The target is a DUF1492 domain-containing protein from Bacilli.

Target sequence: MEAKEYLKQTDGLQHHIDLLKIEVEQLQLQSQSVQGVEYGERISSPNRNTEAPFVRCLLRKQAVEEQIKREEEYLSSLKLDISDAIDKLDSVDERILLRARYINSSSWDEIANQLNYSLRSTHRIHAQALQHFVIPK

Starting minibinder sequence: SPSEAQIFAIAEAYFQVAFKVLKKKFGKKDPKLFEELAIKFRALIYGAAYKFLRDRDAIEAAGGGKDAEEKEAKAMEKFIKRSKEFIEEAKEL

Predicted structure:
């Protein structure tokens, strides 16, 4: 596995966590709508043994929330491993750049400004940092 | 040119193939390892999707032109190839 692929796991996993958080919001709104319909149907229907769509929505929401927690814990542990690996780099500029990019999710413009380098020099330092980076076990 | 949502839908489709492989191998034998590997492979495949999107943004920022379509097609090809390689890695565990 290349160093860049290893480091980009943080971006990939954060994106999926963000999608799951949107799903939780949508399930919350859906449960509110289903709760209204289920209450109305119970009043007009004598058969209370039918499924409770409200309960199903809440159980799915809880399952997605538990998945978010697992992925956030994995991401935190991954970032600690990455931070430790970054600290093994000899170059101060390379350490600052990789931490800004892969721990703090900074844009290339923000990193260039932080380091007082051009974008071209920033990308050159990034390439050098990747060559020196050792993927933790 | 696919939208960001379409790219991550493709990534999810590739991940689901890896997920089924991991579930068959580890789902009952080692559920904790299965969950950890599932998160790892999703992170890797979504990371490849994110790289494609950054490469496409860079191609557009460079002014596009005739070469832009060919460069984007190559970037897409790398994303697809790398996603399939991650699936094979899951099979080899």

All structures and changes in binding described here were predicted by computation, and none was measured.

## Mutant 1: Y50K

With Y50K, in binder helix 2, predicted affinity fell far below that of the starting design, which remained the incumbent. Tyr50 had rested against target Asp11, whereas the mutant could not be placed reliably on the target. Lysine might seem a natural partner for aspartate, but no trustworthy contacts were available to explain the result.

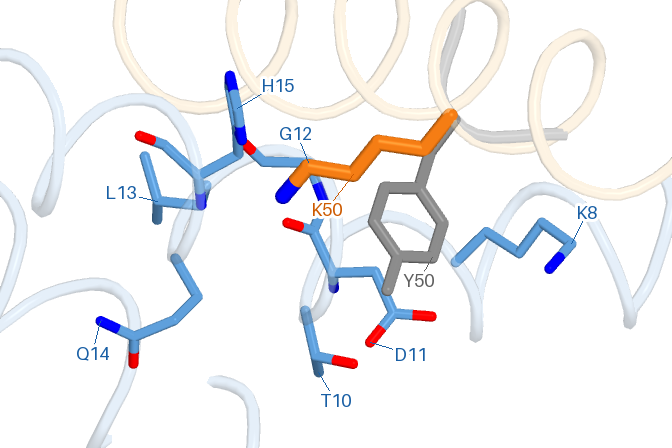
Y50K overlaid on the earlier design's pose, with the old side chain gray, the new one orange and target residues, including Lys8, Asp11 and His15, blue. Each close-up shows one of several predicted models, with close polar atoms joined by dashes; the discussion ignores those that don't recur across predictions.

## Mutant 2: F8R

The helix 1 replacement F8R came out far behind in the prediction. Phe8 had lain against target His15, while Arg8 met target Leu19 instead, suggesting that the histidine contact was worth preserving.

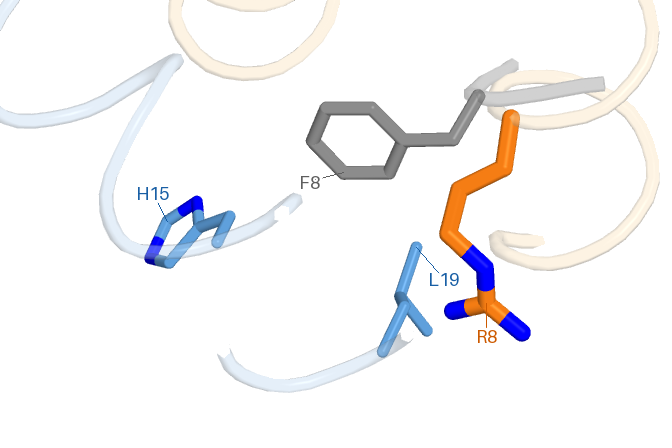
F8R beside target His15 and Leu19.

## Mutant 3: K51W

Computed binding went up sharply with K51W in helix 2, and this mutant became the incumbent. Lys51 had touched only target Lys8. Trp51 kept that contact, reached target Arg101 and Trp108, and hydrogen-bonded to target Asp11. The broad indole ring probably covered surface that lysine could not, outweighing the lost contact between binder Tyr46 and target His15.

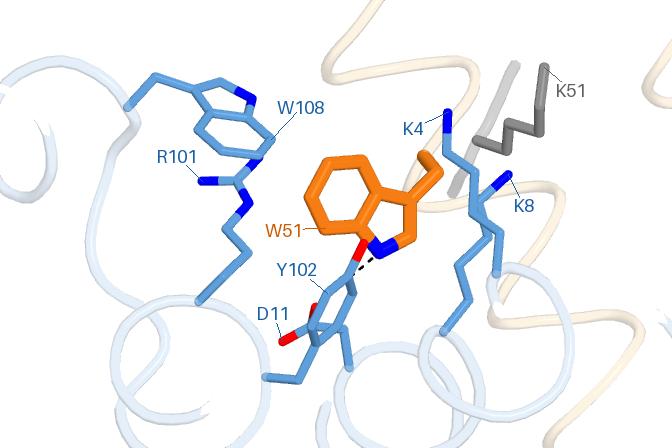
K51W among target residues including Lys8, Asp11, Arg101 and Trp108.

## Mutant 4: I39W

The modelled interface deteriorated severely with I39W in helix 2. Ile39 had nestled among target Leu13, Arg70, Glu71 and Tyr74, and tryptophan lost Leu13. Binder Arg42 also gave up its hydrogen bond to target His16 and its salt bridge to Glu71, and binder Trp51 its bond to Asp11. New contacts appeared elsewhere, suggesting that the bulky ring shifted the binder.

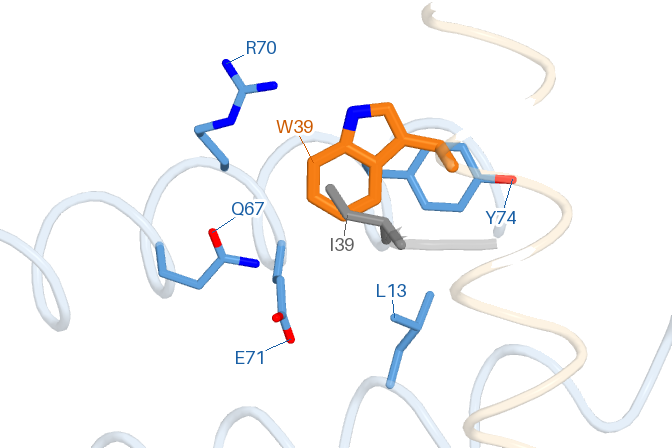
I39W with target Leu13, Arg70, Glu71 and Tyr74.

## Mutant 5: F8L

Predicted affinity fell steeply with F8L. Leucine retained the contact with target His15 and added Leu19, but binder Trp51 lost its hold on target Asp11 and Arg101. Merely touching His15 was apparently insufficient, and the cost may have arisen partly away from the replacement.

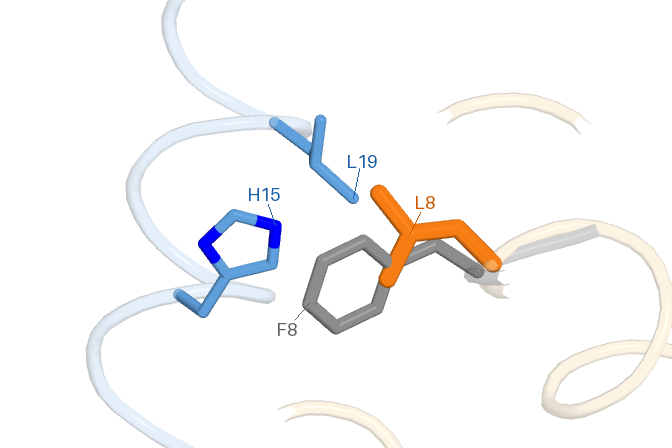
F8L next to target His15 and Leu19.

## Mutant 6: Y46F

Y46F, in helix 2, left computed binding essentially unchanged and was not retained. Either ring lay against target Gly12 and His16, so the hydroxyl seemed dispensable. The salt bridge from binder Arg42 to target Glu71 disappeared without evident penalty.

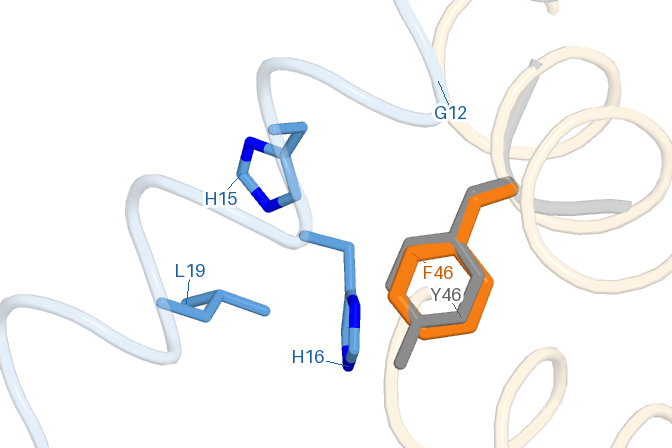
Y46F with target Gly12, His15, His16 and Leu19.

## Mutant 7: A43M

A43M, also in helix 2, finished far behind the incumbent in the prediction. Methionine kept alanine's contacts with target Gln9 and Leu13 and extended to Tyr74 and Leu78. However, binder Leu44 parted from target Gln9, and binder Trp51 from target Asp11 and Arg101. The longer side chain may have acted as a wedge where alanine allowed a close approach.

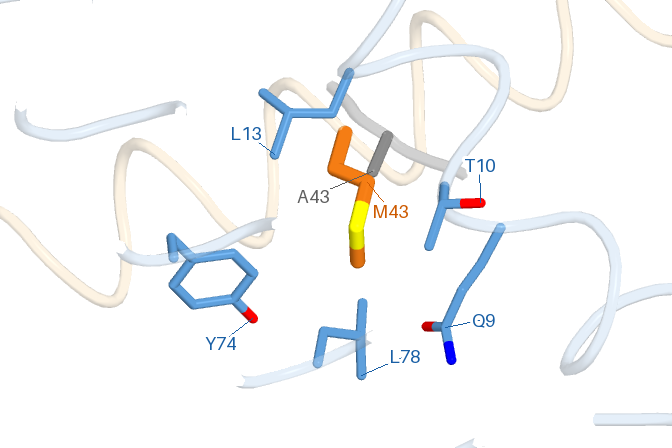
A43M amid target Gln9, Leu13, Tyr74 and Leu78.

## Mutant 8: E36F

Predicted affinity held steady with E36F in helix 2, and the incumbent stayed. Glu36 had only grazed target Tyr74, whereas Phe36 settled against it, as did binder Lys40. The extra packing apparently offered little net benefit.

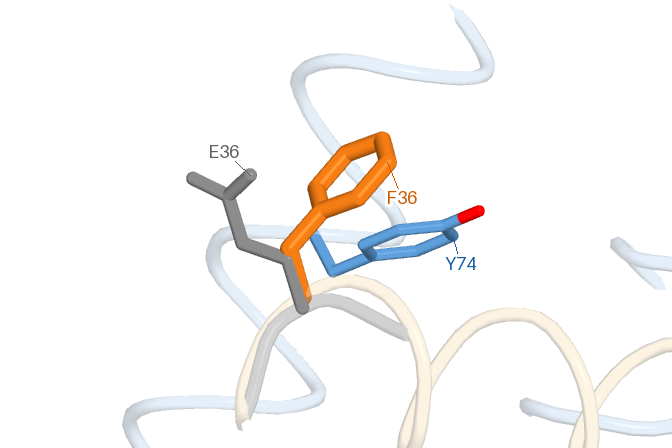
E36F beside target Tyr74.

## Mutant 9: K40W

With K40W in helix 2, computed binding went down markedly. Lys40 had brushed target Met1, Gln9 and Tyr74. Tryptophan leaned on Met1 alone, and binder Tyr46 regained target His15. These contacts did not account for so large a loss.

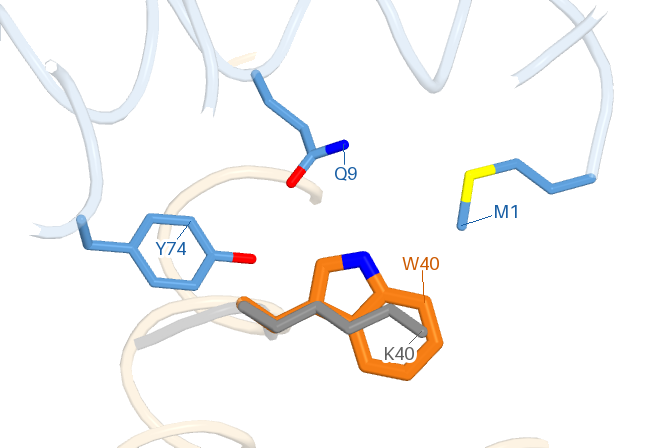
K40W with target Met1, Gln9 and Tyr74.

## Mutant 10: I39N

I39N caused the modelled interface to deteriorate greatly. Of isoleucine's target partners, asparagine kept only Tyr74, and the hydrogen bond from binder Trp51 to target Asp11 was lost. A polar amide probably made a poor match for target Leu13 and the aliphatic stems of Arg70 and Glu71.

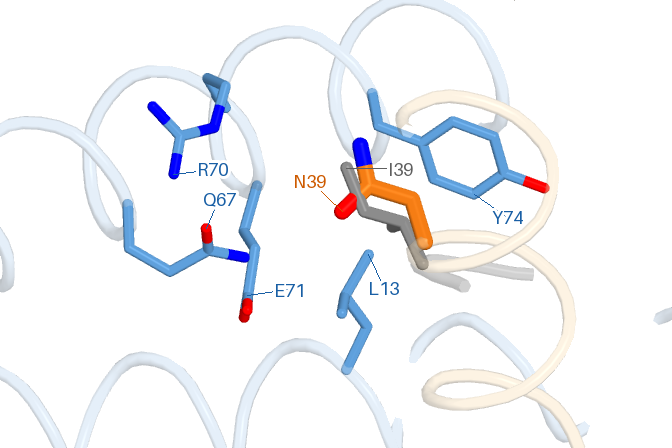
I39N among target Leu13, Arg70, Glu71 and Tyr74.

## Mutant 11: R54E

Predicted affinity rose with R54E in helix 2, which joined K51W in the incumbent. Arg54 had made no persistent contact, but glutamate formed salt bridges with target Lys8 and Arg101. Pairing with these basic residues presumably outweighed the nearby like charge of target Asp11. Binder Trp51 exchanged target Lys8, Asp11 and Arg101 for Lys4 and Glu5, so its earlier hydrogen bond appeared not to be essential. Binder Tyr46 again met target His15.

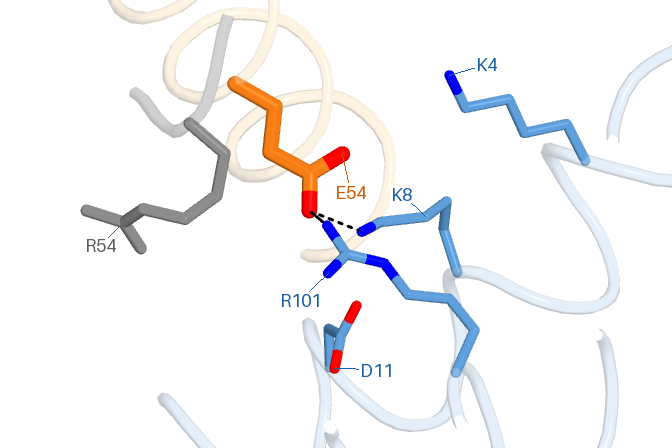
R54E with target Lys4, Lys8, Asp11 and Arg101.

## Mutant 12: Y50F

Y50F came out about level in the prediction and was not carried forward. Tyr50 had contacted target Lys8 and Asp11, while phenylalanine lay over Asp11, Gly12 and His15. Binder Arg42 lost its salt bridge to target Glu71, and binder Glu54 was no longer close to Asp11, changes that may have offset each other.

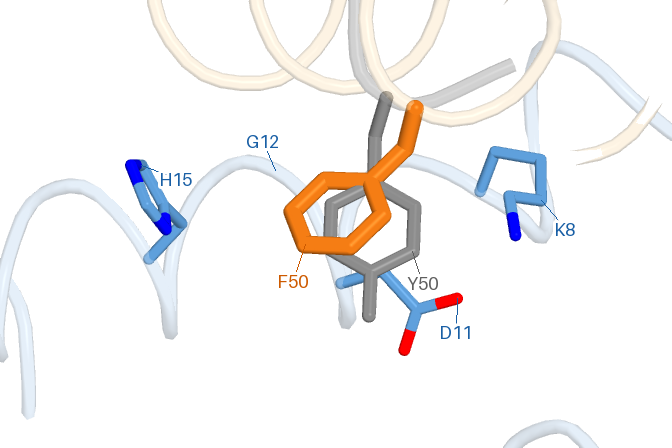
Y50F near target Lys8, Asp11, Gly12 and His15.

## Mutant 13: Y50T

The modelled interface improved with Y50T, giving a new incumbent. Threonine relinquished target Lys8 but stayed against Asp11. Binder Glu54 gained a hydrogen bond to target Trp108 and escaped the like charge of Asp11. Because phenylalanine had also relieved that repulsion without a net gain, the compact threonine may have helped by letting Glu54 settle against Trp108.

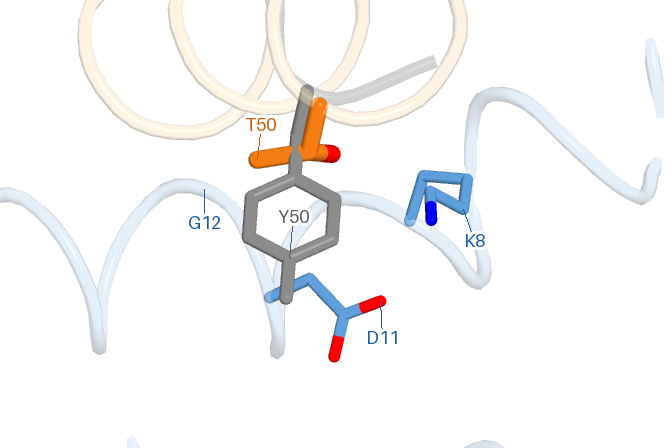
Y50T with target Lys8, Asp11 and Gly12.

## Mutant 14: F8N

Computed binding scarcely moved with F8N, and Phe8 was kept. Asparagine replaced ring packing on target His15 with a hydrogen bond and touched Leu19. Binder Glu4 and Thr50 also reached His15, and binder Trp51 regained target Lys8. The hydrogen bond may have compensated in a way that arginine and leucine had not, although those were tested in earlier backgrounds.

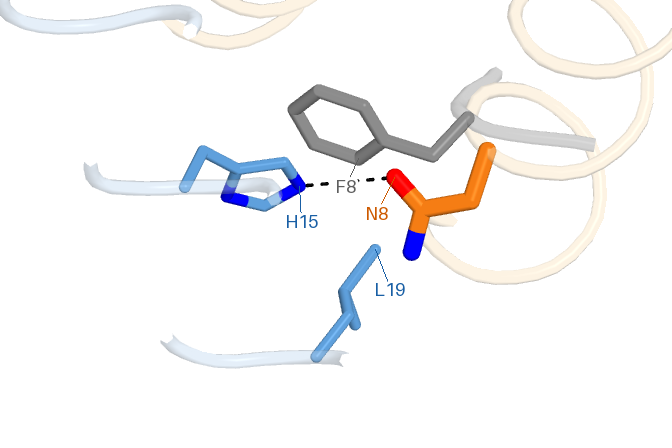
F8N alongside target His15 and Leu19.

## Mutant 15: E54M

E54M brought a large fall in predicted affinity. In the incumbent, Glu54 formed salt bridges with target Lys4, Lys8 and Arg101 and hydrogen-bonded to Trp108. Methionine merely skimmed Lys8, Arg101 and Trp108. As it is similar in length but uncharged, the result pointed to the carboxylate as the important feature.

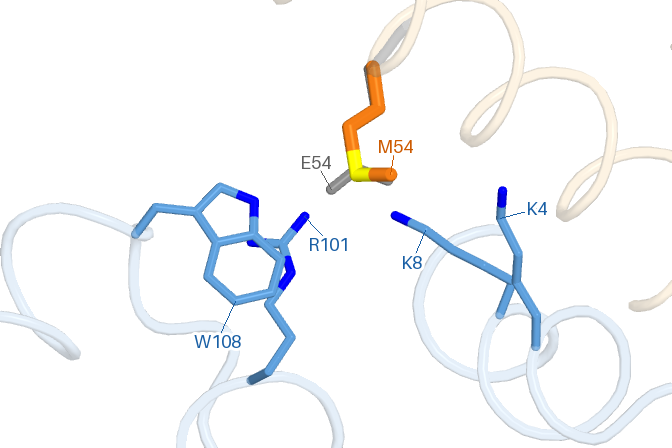
E54M among target Lys4, Lys8, Arg101 and Trp108.

## Mutant 16: Y46F

Repeated with Glu54 and Thr50 now in the binder, Y46F left the modelled interface about as good as before and was not adopted. Both rings covered target Gly12, His15 and His16, again suggesting little role for the hydroxyl.

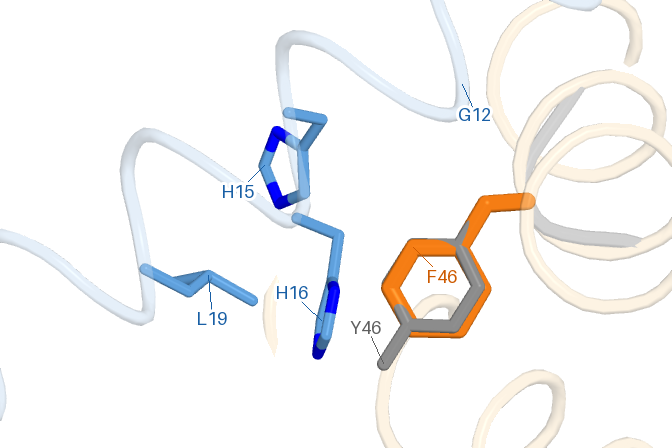
Y46F beside target Gly12, His15, His16 and Leu19.

## Mutant 17: E36D

E36D roughly tied with the incumbent in the prediction and was set aside. Glu36 by now rested on target Tyr74, which the shorter aspartate hardly reached. Loosening this contact seemed to matter as little as adding a ring had.

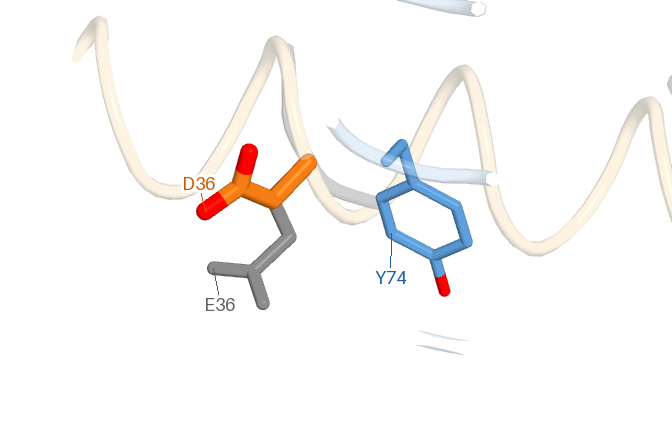
E36D next to target Tyr74.

## The final design

The best design carried Y50T/K51W/R54E. It came out far ahead of the starting design in the prediction, and its interface was modelled with confidence.

Final sequence: SPSEAQIFAIAEAYFQVAFKVLKKKFGKKDPKLFEELAIKFRALIYGAATWFLEDRDAIEAAGGGKDAEEKEAKAMEKFIKRSKEFIEEAKEL

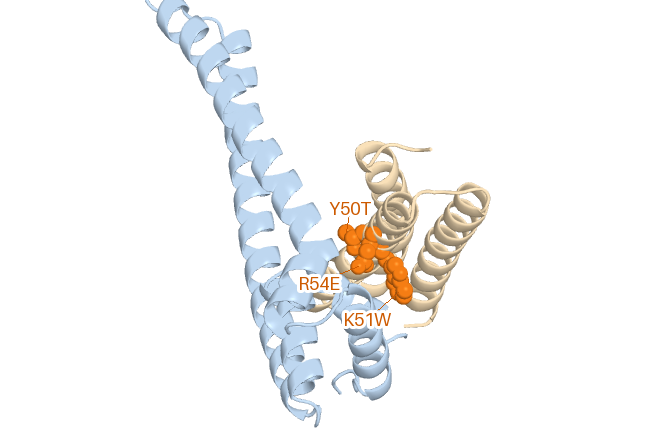
The whole final complex, with the target pale blue, the binder pale orange and the Y50T/K51W/R54E side chains as orange spheres.

The predictions favored a binder that engaged this target mainly through helix 2. At one end, they preferred tryptophan at binder position 51, against target Lys4 and Glu5, and glutamate at 54, facing target Lys4, Lys8, Arg101 and Trp108. Threonine suited position 50, beside target Asp11. Further along, they favored a small alanine at 43 and a moderately sized hydrophobic isoleucine at 39, both against target Leu13. Either tyrosine or phenylalanine served at 46, over target Gly12, His15 and His16. On helix 1, position 8 did best with phenylalanine or a hydrogen-bonding asparagine at target His15. Binder Arg42, Leu44 and Arg82 also contacted the target but were never varied, while position 36 tolerated both replacements tried.

The predictions disfavored added bulk at binder positions 39, 40 and 43, asparagine at 39, arginine or leucine at 8, lysine at 50 or 51, and loss of the negative charge at 54.